The target is a spermidine acetyltransferase from Paenibacillus. The site is a helical patch and its neighboring loops, where aromatic and aliphatic side chains lie among several lysines. The binder is a 65-residue miniprotein that meets it with its second and third helices.

Target sequence: MHPLFLCENTFEEDGIVKVSLKPITKENWYECTKLKVRPDQQEVFSAPVVYWIAESKFLTDFELRAVYKEGDAVGFIVFCNRADENGNHWIPALMIDEKHQGGGYGRAAMEQLIELLCDMNATRLMIGHRPQNEAAGGLYESLRFKKVSEEPVDGEIIRLLEIS

Starting binder: MKKTFKVDPDDEESVERFFDELEEESGYGDGLKELYEKAGEKPKLILQAIKYILADFLDLELEFI

Modelled complex:
């Protein structure tokens, strides 16, 4: 039994899905605040987009991107534009809107983000997820993010992708 | 042109009035009120987030009293 089978249709693989990552602007911020995970995902992705928009004013290392399929905002990403003291670039948040889940957008968004961080000379990408968020865990494993420890840290499974 | 809203975050009537005034001024009051109402245990954190969104994206100021 494959560990990703609980991720129903989150990552459809029948075609090549293209997304673009766009900054949050005066023109799209409101649309971005409407992005929501499914109600059953609220516990594992509890910080709403509006929270991250505000936090980025104080955490200037945190960059925000809306995930677009053509003209539609389908998701939201937060990443750190600078390595921490251990050389890791963190990805604090990734979400795909509930109405667009199952279309492969989570994987497409992560692939675009990995490329963007690689262009910024990142070599170690770090992401965390709650153990019960099996969809995220399956996605990150499929992108070759590996657990850094056997046990969760502060309730989260931490994963690392090394790129060069 | 800047407009300043004042809200007592501990006074629910004050918060209601703020969102009504924000709707009249900007058209975003009803939508942002929905986000505030869904905040669960952290409604004051969402009000602080709204303050920064108003400043950054709408040229509006929110002051807590």
């Amino acid at each position: 039994m494959h560990p990703l089978f609980l991720c129903e249709n989150t990552f459809e693989e029948d075609g090549i899905v293209k997304v673009s990552l766009k900054p949050i602007t005066k023109e799209n911020w409101y649309e971005c605040t409407k992005l929501k995970v499914r109600p059953d995902q609220q516990e594992v992705f509890s910080a709403p987009v509006v929270y991250w928009i505000a936090e980025s004013k104080f955490l200037t290392d945190f960059e925000l991107r809306a995930v677009y399929k053509e003209g539609d905002a389908v998701g939201f990403i937060v990443f750190c534009n600078r390595a921490d003291e251990n050389g890791n670039h963190w990805i604090p948040a990734l979400m795909i809107d509930e109405k667009h889940q199952g279309g492969g957008y989570g994987r497409a968004a992560m692939e675009q983000l990995i490329e963007l961080l690689c262009d910024m000379n990142a070599t170690r990408l770090m992401i965390g997820h709650r153990p019960q968020n099996e969809a995220a865990g399956g996605l990150y494993e499929s992108l070759r993010f590996k657990k850094v420890s056997e046990e969760p840290v502060d309730g989260e499974i931490i994963r690392l992708l090394e790129i060069s | 042109m800047k407009k300043t809203f004042k809200v007592d975050p501990d006074d629910e009537e004050s918060v209601e009035r703020f969102f009504d005034e924000l709707e009249e001024e900007s058209g975003y009051g009803d939508g942002l009120k929905e986000l505030y109402e869904k905040a669960g245990e952290k409604p004051k954190l969402i009000l602080q987030a709204i303050k920064y969104i108003l400043a950054d994206f709408l040229d509006l100021e929110l002051e807590f009293i």

All structures and outcomes here are computed rather than measured, with changes in binding reflecting how a structure prediction model rates each variant's interface. Each trial alters the template, meaning the best design so far, and is compared with it.

What happens when the binder's Ile53, which sits in the third helix against the target's Trp29, Val50 and Ile53, is changed to Met?

The variant is less likely to bind, by the model, and is dropped. It cannot be placed reliably on the target. Methionine is also hydrophobic, but its flexible, unbranched chain may fit this spot less well than compact isoleucine.

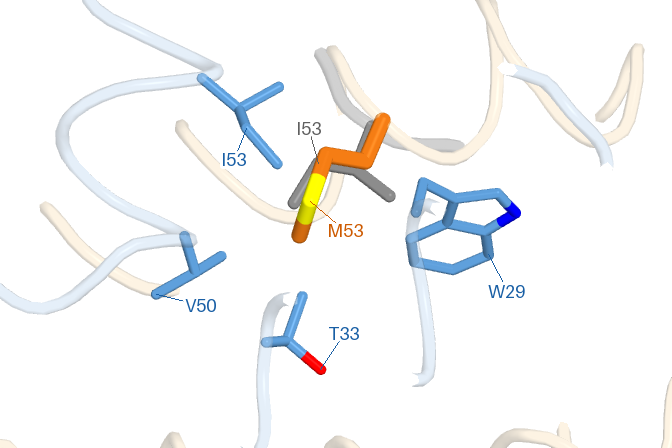
Ile53 to Met near the target's Trp29, Thr33, Val50 and Ile53, with the old side chain gray, the new one orange and target residues blue. Here and below, any dashes link polar atoms that lie close in one sampled model; the discussion ignores those that don't recur across predictions.

Tyr28, in the binder's second helix, lies against the target's Trp29 and Tyr30. What does Tyr28 to Ser do?

Predicted affinity decreases sharply, so tyrosine stays. The model finds no dependable binding arrangement. Serine keeps a hydroxyl but lacks the ring, which probably supplies the surface needed to cover those target aromatics.

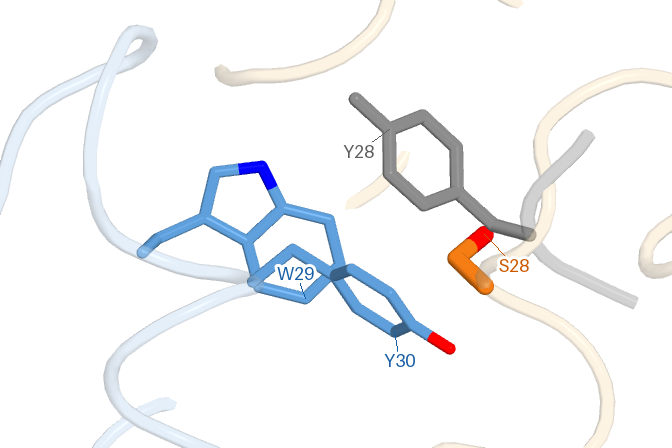
Tyr28 to Ser beside the target's Trp29 and Tyr30.

How does Tyr52 to Lys fare, at a third-helix position that touches the target's Ala54 and Phe58?

The modelled interface deteriorates and the template stands. The binder's placement becomes uncertain. A thin, charged chain is probably a poor stand-in for a flat ring on this nonpolar surface.

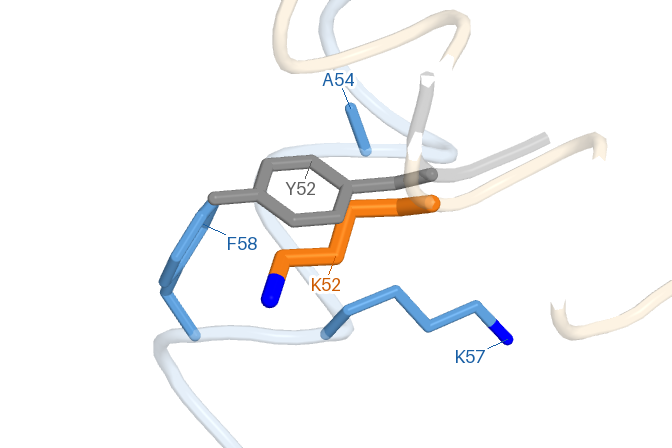
Tyr52 to Lys with the target's Ala54, Lys57 and Phe58.

And Leu45 to Lys, where the binder's third helix rests on the target's Tyr51?

Predicted affinity increases, and this variant becomes the template. Lys45 still lies against Tyr51, so the contacts alone do not explain the gain. Lysine may suit the spot because its carbon chain can cover the ring while its charged tip stays in water.

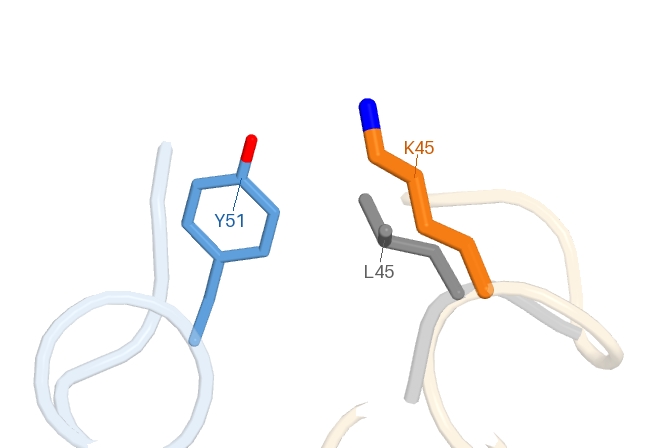
Leu45 to Lys next to the target's Tyr51.

The binder's second-helix Lys38 has no lasting contact, though in the starting design it lies near the target's Lys36. What follows from Lys38 to Glu?

The modelled interface improves greatly, and Glu38 joins Lys45 in the template. It forms a salt bridge with Lys36, plausibly turning repulsion into attraction. The binder also gains a Gly31 backbone hydrogen bond and a Glu34 salt bridge, both to the target's Lys34, and its Ile46 reaches Tyr51. The binder's Ile53 loses touch with the target's Val50 and Ile53.

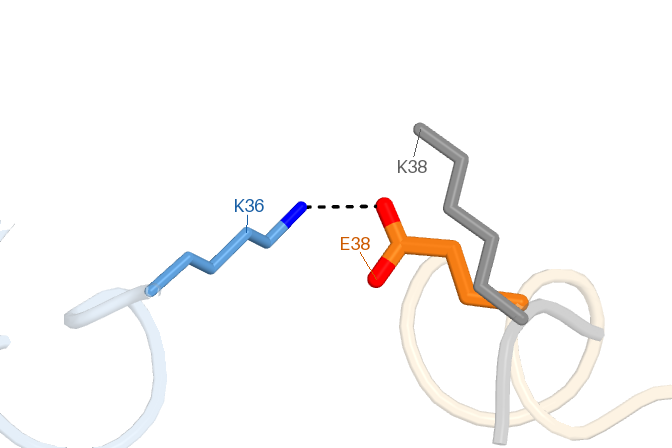
Lys38 to Glu beside the target's Lys36.

What of Gly31 to Glu, at the second-helix residue whose backbone hydrogen-bonds to the target's Lys34?

This is expected to hurt binding badly, and glycine is kept. No clear bound position emerges. An acid near a lysine might seem attractive, but the backbone probably approaches too closely to leave room for this side chain.

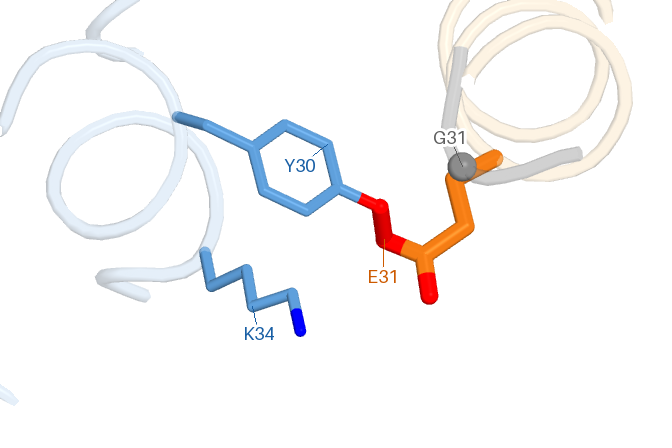
Gly31 to Glu near the target's Tyr30 and Lys34.

Ile46, on the binder's third helix, touches the target's Tyr51. What is the effect of Ile46 to Asp?

By the model, binding becomes less likely, so the template is unchanged. Asp46 hydrogen-bonds to Tyr51 and the binder's Ala39 meets that ring, but Lys45 leaves it, and Gly31 and Glu34 lose their links to the target's Lys34. The new bond apparently does not repay the lost packing and polar contacts.

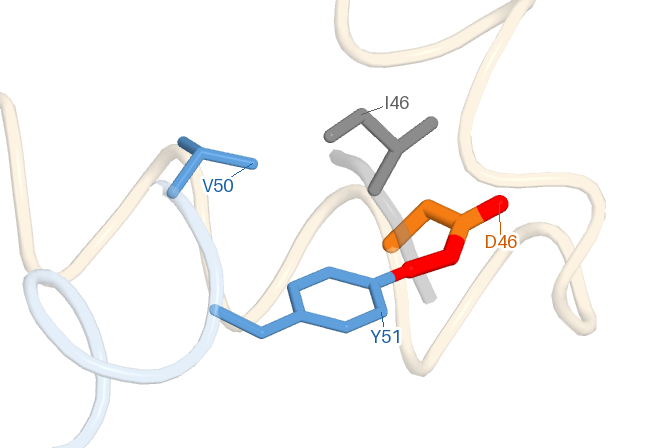
Ile46 to Asp with the target's Val50 and Tyr51.

The binder's third-helix Phe57 nestles among the target's Ile24, Thr25, Lys26, Trp29 and Ile53. How does the model respond to Phe57 to Gln?

Predicted affinity falls steeply, and the substitution is discarded. The complex has no trustworthy arrangement. A flexible amide probably cannot fill the space that the ring occupies between the target's loop and helices.

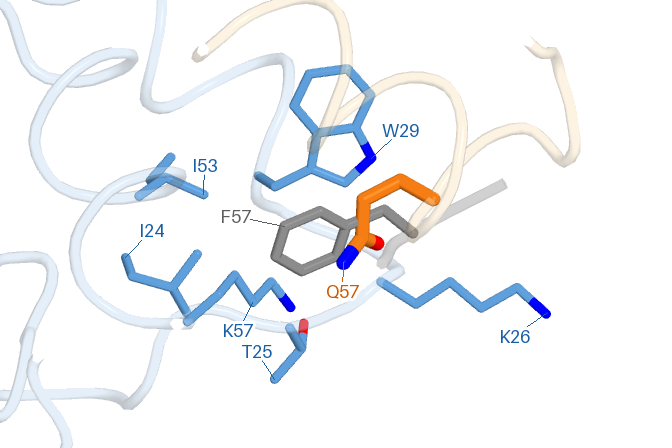
Phe57 to Gln among the target's Ile24, Thr25, Lys26, Trp29, Ile53 and Lys57.

What about Phe57 to Asp, replacing the same ring in the same pocket?

The variant is much less likely to bind, by the model, and Phe57 stays. Again the placement is unresolved. Despite the target's nearby lysines, a short acid would presumably leave the pocket underfilled and put a charge against nonpolar groups.

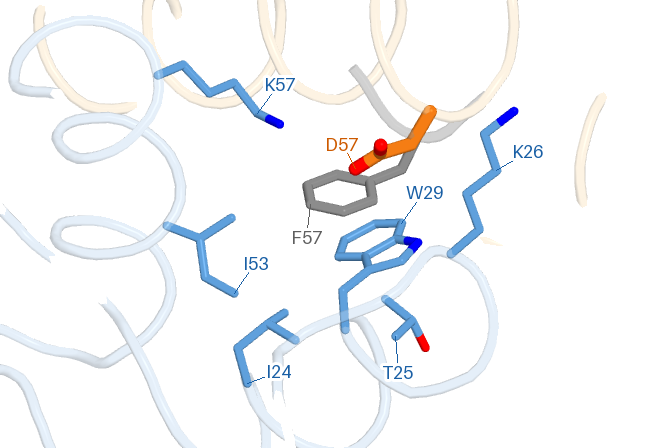
Phe57 to Asp among the target's Ile24, Thr25, Lys26, Trp29, Ile53 and Lys57.

With Glu38 now present, what does Lys45 to Leu do, restoring the original residue where lysine touches the target's Tyr51?

The modelled interface deteriorates markedly, so Lys45 remains. Leu45 makes no lasting contact, the binder's Ile46 and Ala49 leave Tyr51, and its Tyr52 leaves the target's Glu55. The binder's Ala49 and Ile53 instead meet Val50, and the latter also touches the target's Ile53. This suggests that position 45 influences how the whole third helix sits.

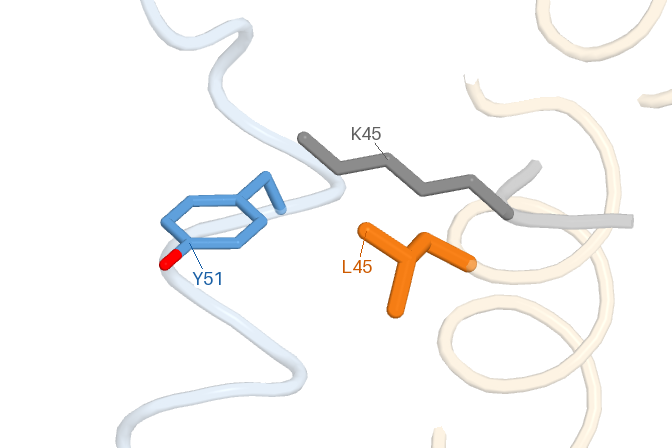
Lys45 to Leu next to the target's Tyr51.

What comes of pairing Lys42 to Gln, in a binder loop with no regular target contact, with Phe57 to Tyr, in the pocket by the target's Trp29?

Together they are expected to help binding, and both enter the template. Gln42 makes no persistent contact, Tyr57 keeps the phenylalanine's partners, and the binder's Tyr52 loses the target's Glu55. The pocket evidently accepts another aromatic ring, but the contacts do not explain the gain, and neither substitution can be credited alone.

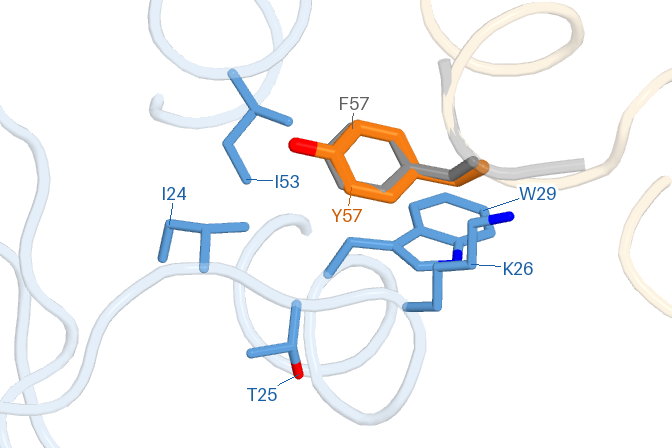
Phe57 to Tyr among the target's Ile24, Thr25, Lys26, Trp29 and Ile53.

The binder's Glu38 forms a salt bridge with the target's Lys36, and its third-helix Asp56 both rests on and pairs with the target's Lys57. What if Glu38 to Asp and Asp56 to Asn are combined?

Predicted affinity decreases greatly, and neither is kept. The model cannot settle on a complex. One substitution shortens an acid and the other removes a charge, so either or both could weaken the lysine pairing.

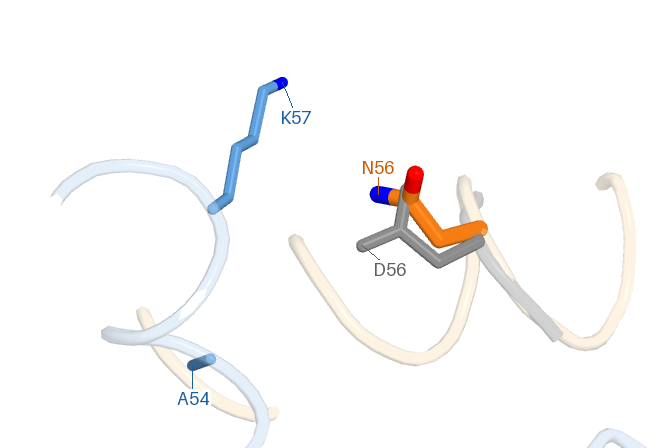
Asp56 to Asn near the target's Ala54 and Lys57.

How do Glu34 to Asp and Glu38 to Lys fare together, at the second-helix acids paired with the target's Lys34 and Lys36?

They are expected to hurt considerably, and both glutamates stay. Neither new residue holds a target contact, Gly31 loses its hydrogen bond, and the binder's Ile46 leaves Val50. Lys38 fared worse than glutamate earlier and probably contributes here, while the effect of the shorter Asp34 cannot be separated.

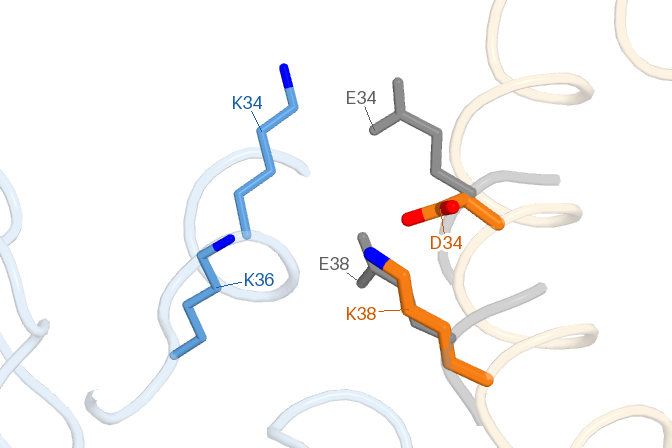
Glu34 to Asp and Glu38 to Lys opposite the target's Lys34 and Lys36.

The binder's Tyr28 covers the target's Trp29 and Tyr30, while its Tyr57 fills the pocket by Trp29 and Ile24. What results from Tyr28 to Asp with Tyr57 to Leu?

Binding is far less likely, by the model, and the template holds. No reliable placement is found. Losing both rings around Trp29 is a plausible cause, though this pair cannot show whether Leu57 alone would be tolerated.

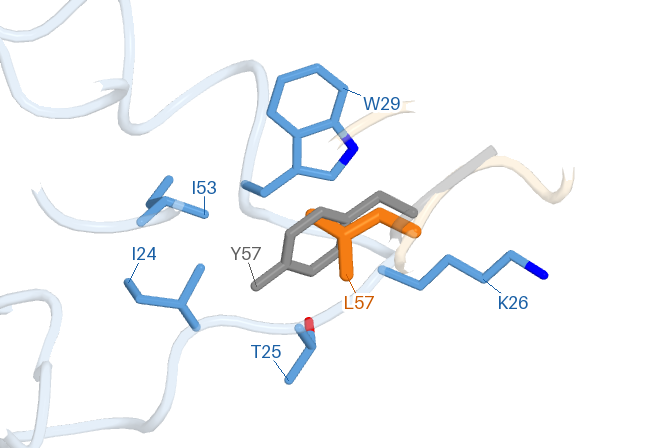
Tyr57 to Leu among the target's Ile24, Thr25, Lys26, Trp29 and Ile53.

And Glu38 to Leu with Lys45 to Ala, replacing the binder's partners for the target's Lys36 and Tyr51?

The modelled interface deteriorates severely, so the pair is set aside. The bound arrangement is uncertain. Leucine cannot form a salt bridge and alanine has little reach toward the ring, but their shares of the loss are unknown.

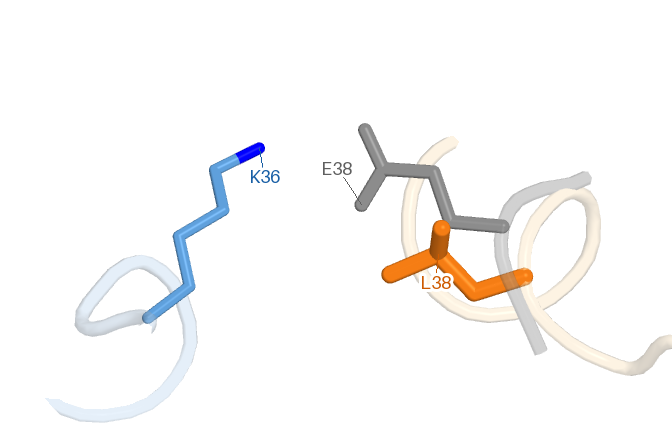
Glu38 to Leu near the target's Lys36, with the variant laid onto the earlier design's pose.

In the binder's third helix, Ala49 touches the target's Tyr51, and Tyr52 touches its Ala54, Lys57 and Phe58. What do Ala49 to Lys and Tyr52 to Glu do jointly?

Predicted affinity drops a long way, and neither is adopted. The model gives no firm position for the binder. Lysine may crowd a spot sized for alanine, and glutamate gives up the aromatic surface; either could be responsible.

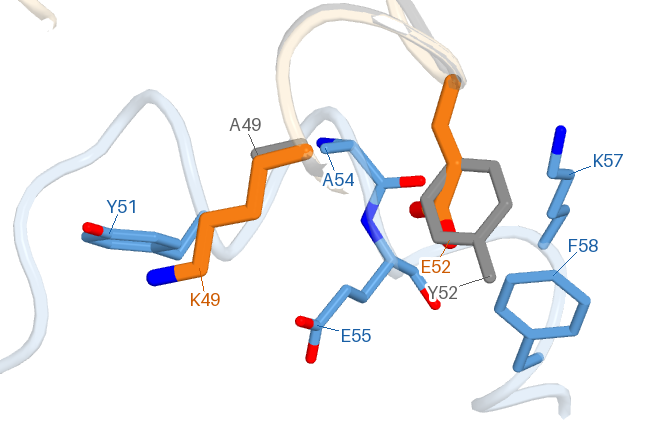
Ala49 to Lys and Tyr52 to Glu near the target's Tyr51, Ala54, Glu55, Lys57 and Phe58, with the variant laid onto the earlier design's pose.

What happens with Leu35 to Tyr, where the binder's second helix meets the target's Val50?

The substitution is expected to hurt a great deal, and leucine stays. Tyr35 still touches Val50, but Gly31 and Glu34 lose the target's Lys34, and Lys45 loses Tyr51. The bulkier ring probably pushes its neighbors out of position.

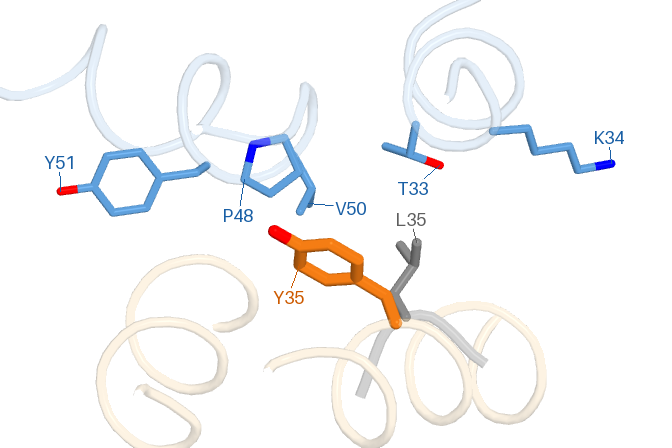
Leu35 to Tyr near the target's Thr33, Lys34, Pro48, Val50 and Tyr51.

How does Tyr52 to Asp fare alone, replacing the binder ring that lies on the target's Ala54, Lys57 and Phe58?

The model makes this variant much less likely to bind, and Tyr52 is retained. Its placement is unclear. Since lysine also lowers the prediction here, the position seems to need broad nonpolar contact more than a charge of either sign.

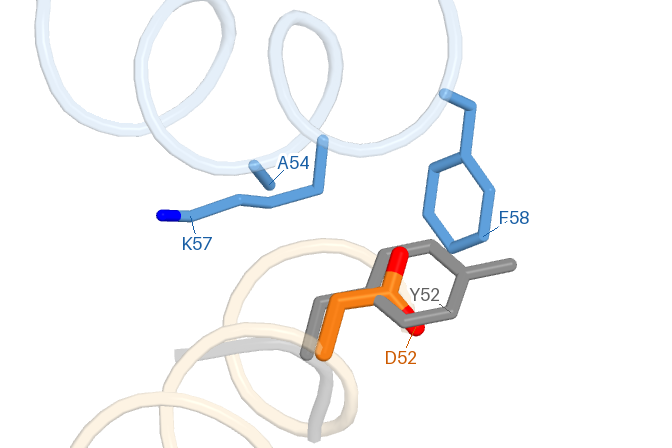
Tyr52 to Asp with the target's Ala54, Lys57 and Phe58.

What does Gly31 to Pro do to the stretch of binder backbone that hydrogen-bonds to the target's Lys34?

Predicted affinity decreases heavily, and Gly31 remains. No convincing complex is predicted. Like glutamate, proline adds bulk where there seems to be little room, and it may also distort the helix.

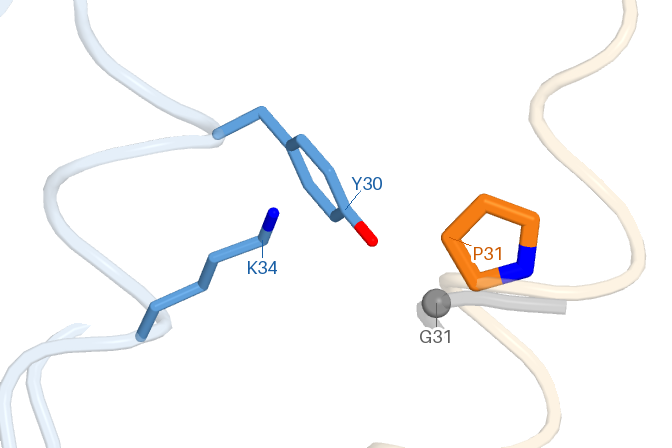
Gly31 to Pro near the target's Tyr30 and Lys34.

The best design overall is the template formed when Gln42 and Tyr57 join Glu38 and Lys45. The model is confident of its interface and finds it far more likely to bind than the starting design.

Final binder: MKKTFKVDPDDEESVERFFDELEEESGYGDGLKELYEEAGEQPKKILQAIKYILADYLDLELEFI

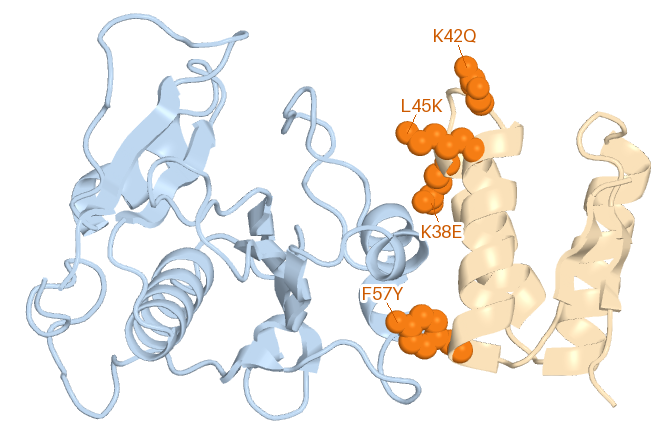
The final complex, with the target pale blue, the binder pale orange and side chains that differ from the start shown as orange spheres.

What, then, does this target want from a binder?

The predictions favor aromatic rings at three binder positions: Tyr28 on the target's Trp29 and Tyr30, Tyr52 on Ala54, Lys57 and Phe58, and Tyr or Phe at 57 in the pocket by Ile24 and Trp29. Between them, the binder's Leu35, Ile46 and Ile53 supply aliphatic packing, and Lys45 is preferred to leucine beside the target's Tyr51. Leu32 and Leu58 also touch Trp29 but are untested.

The predictions also favor acids facing the target's lysines. The evidence is clearest for Glu38 opposite Lys36, since Glu34 opposite Lys34 and Asp56 opposite Lys57 are varied only in combinations. Glycine at binder position 31 appears to let the backbone reach Lys34. The changes to avoid, by the model, are polar or charged replacements for the rings, a positive charge at 38, an acid at 46, methionine at 53, and added bulk at 31 or 35.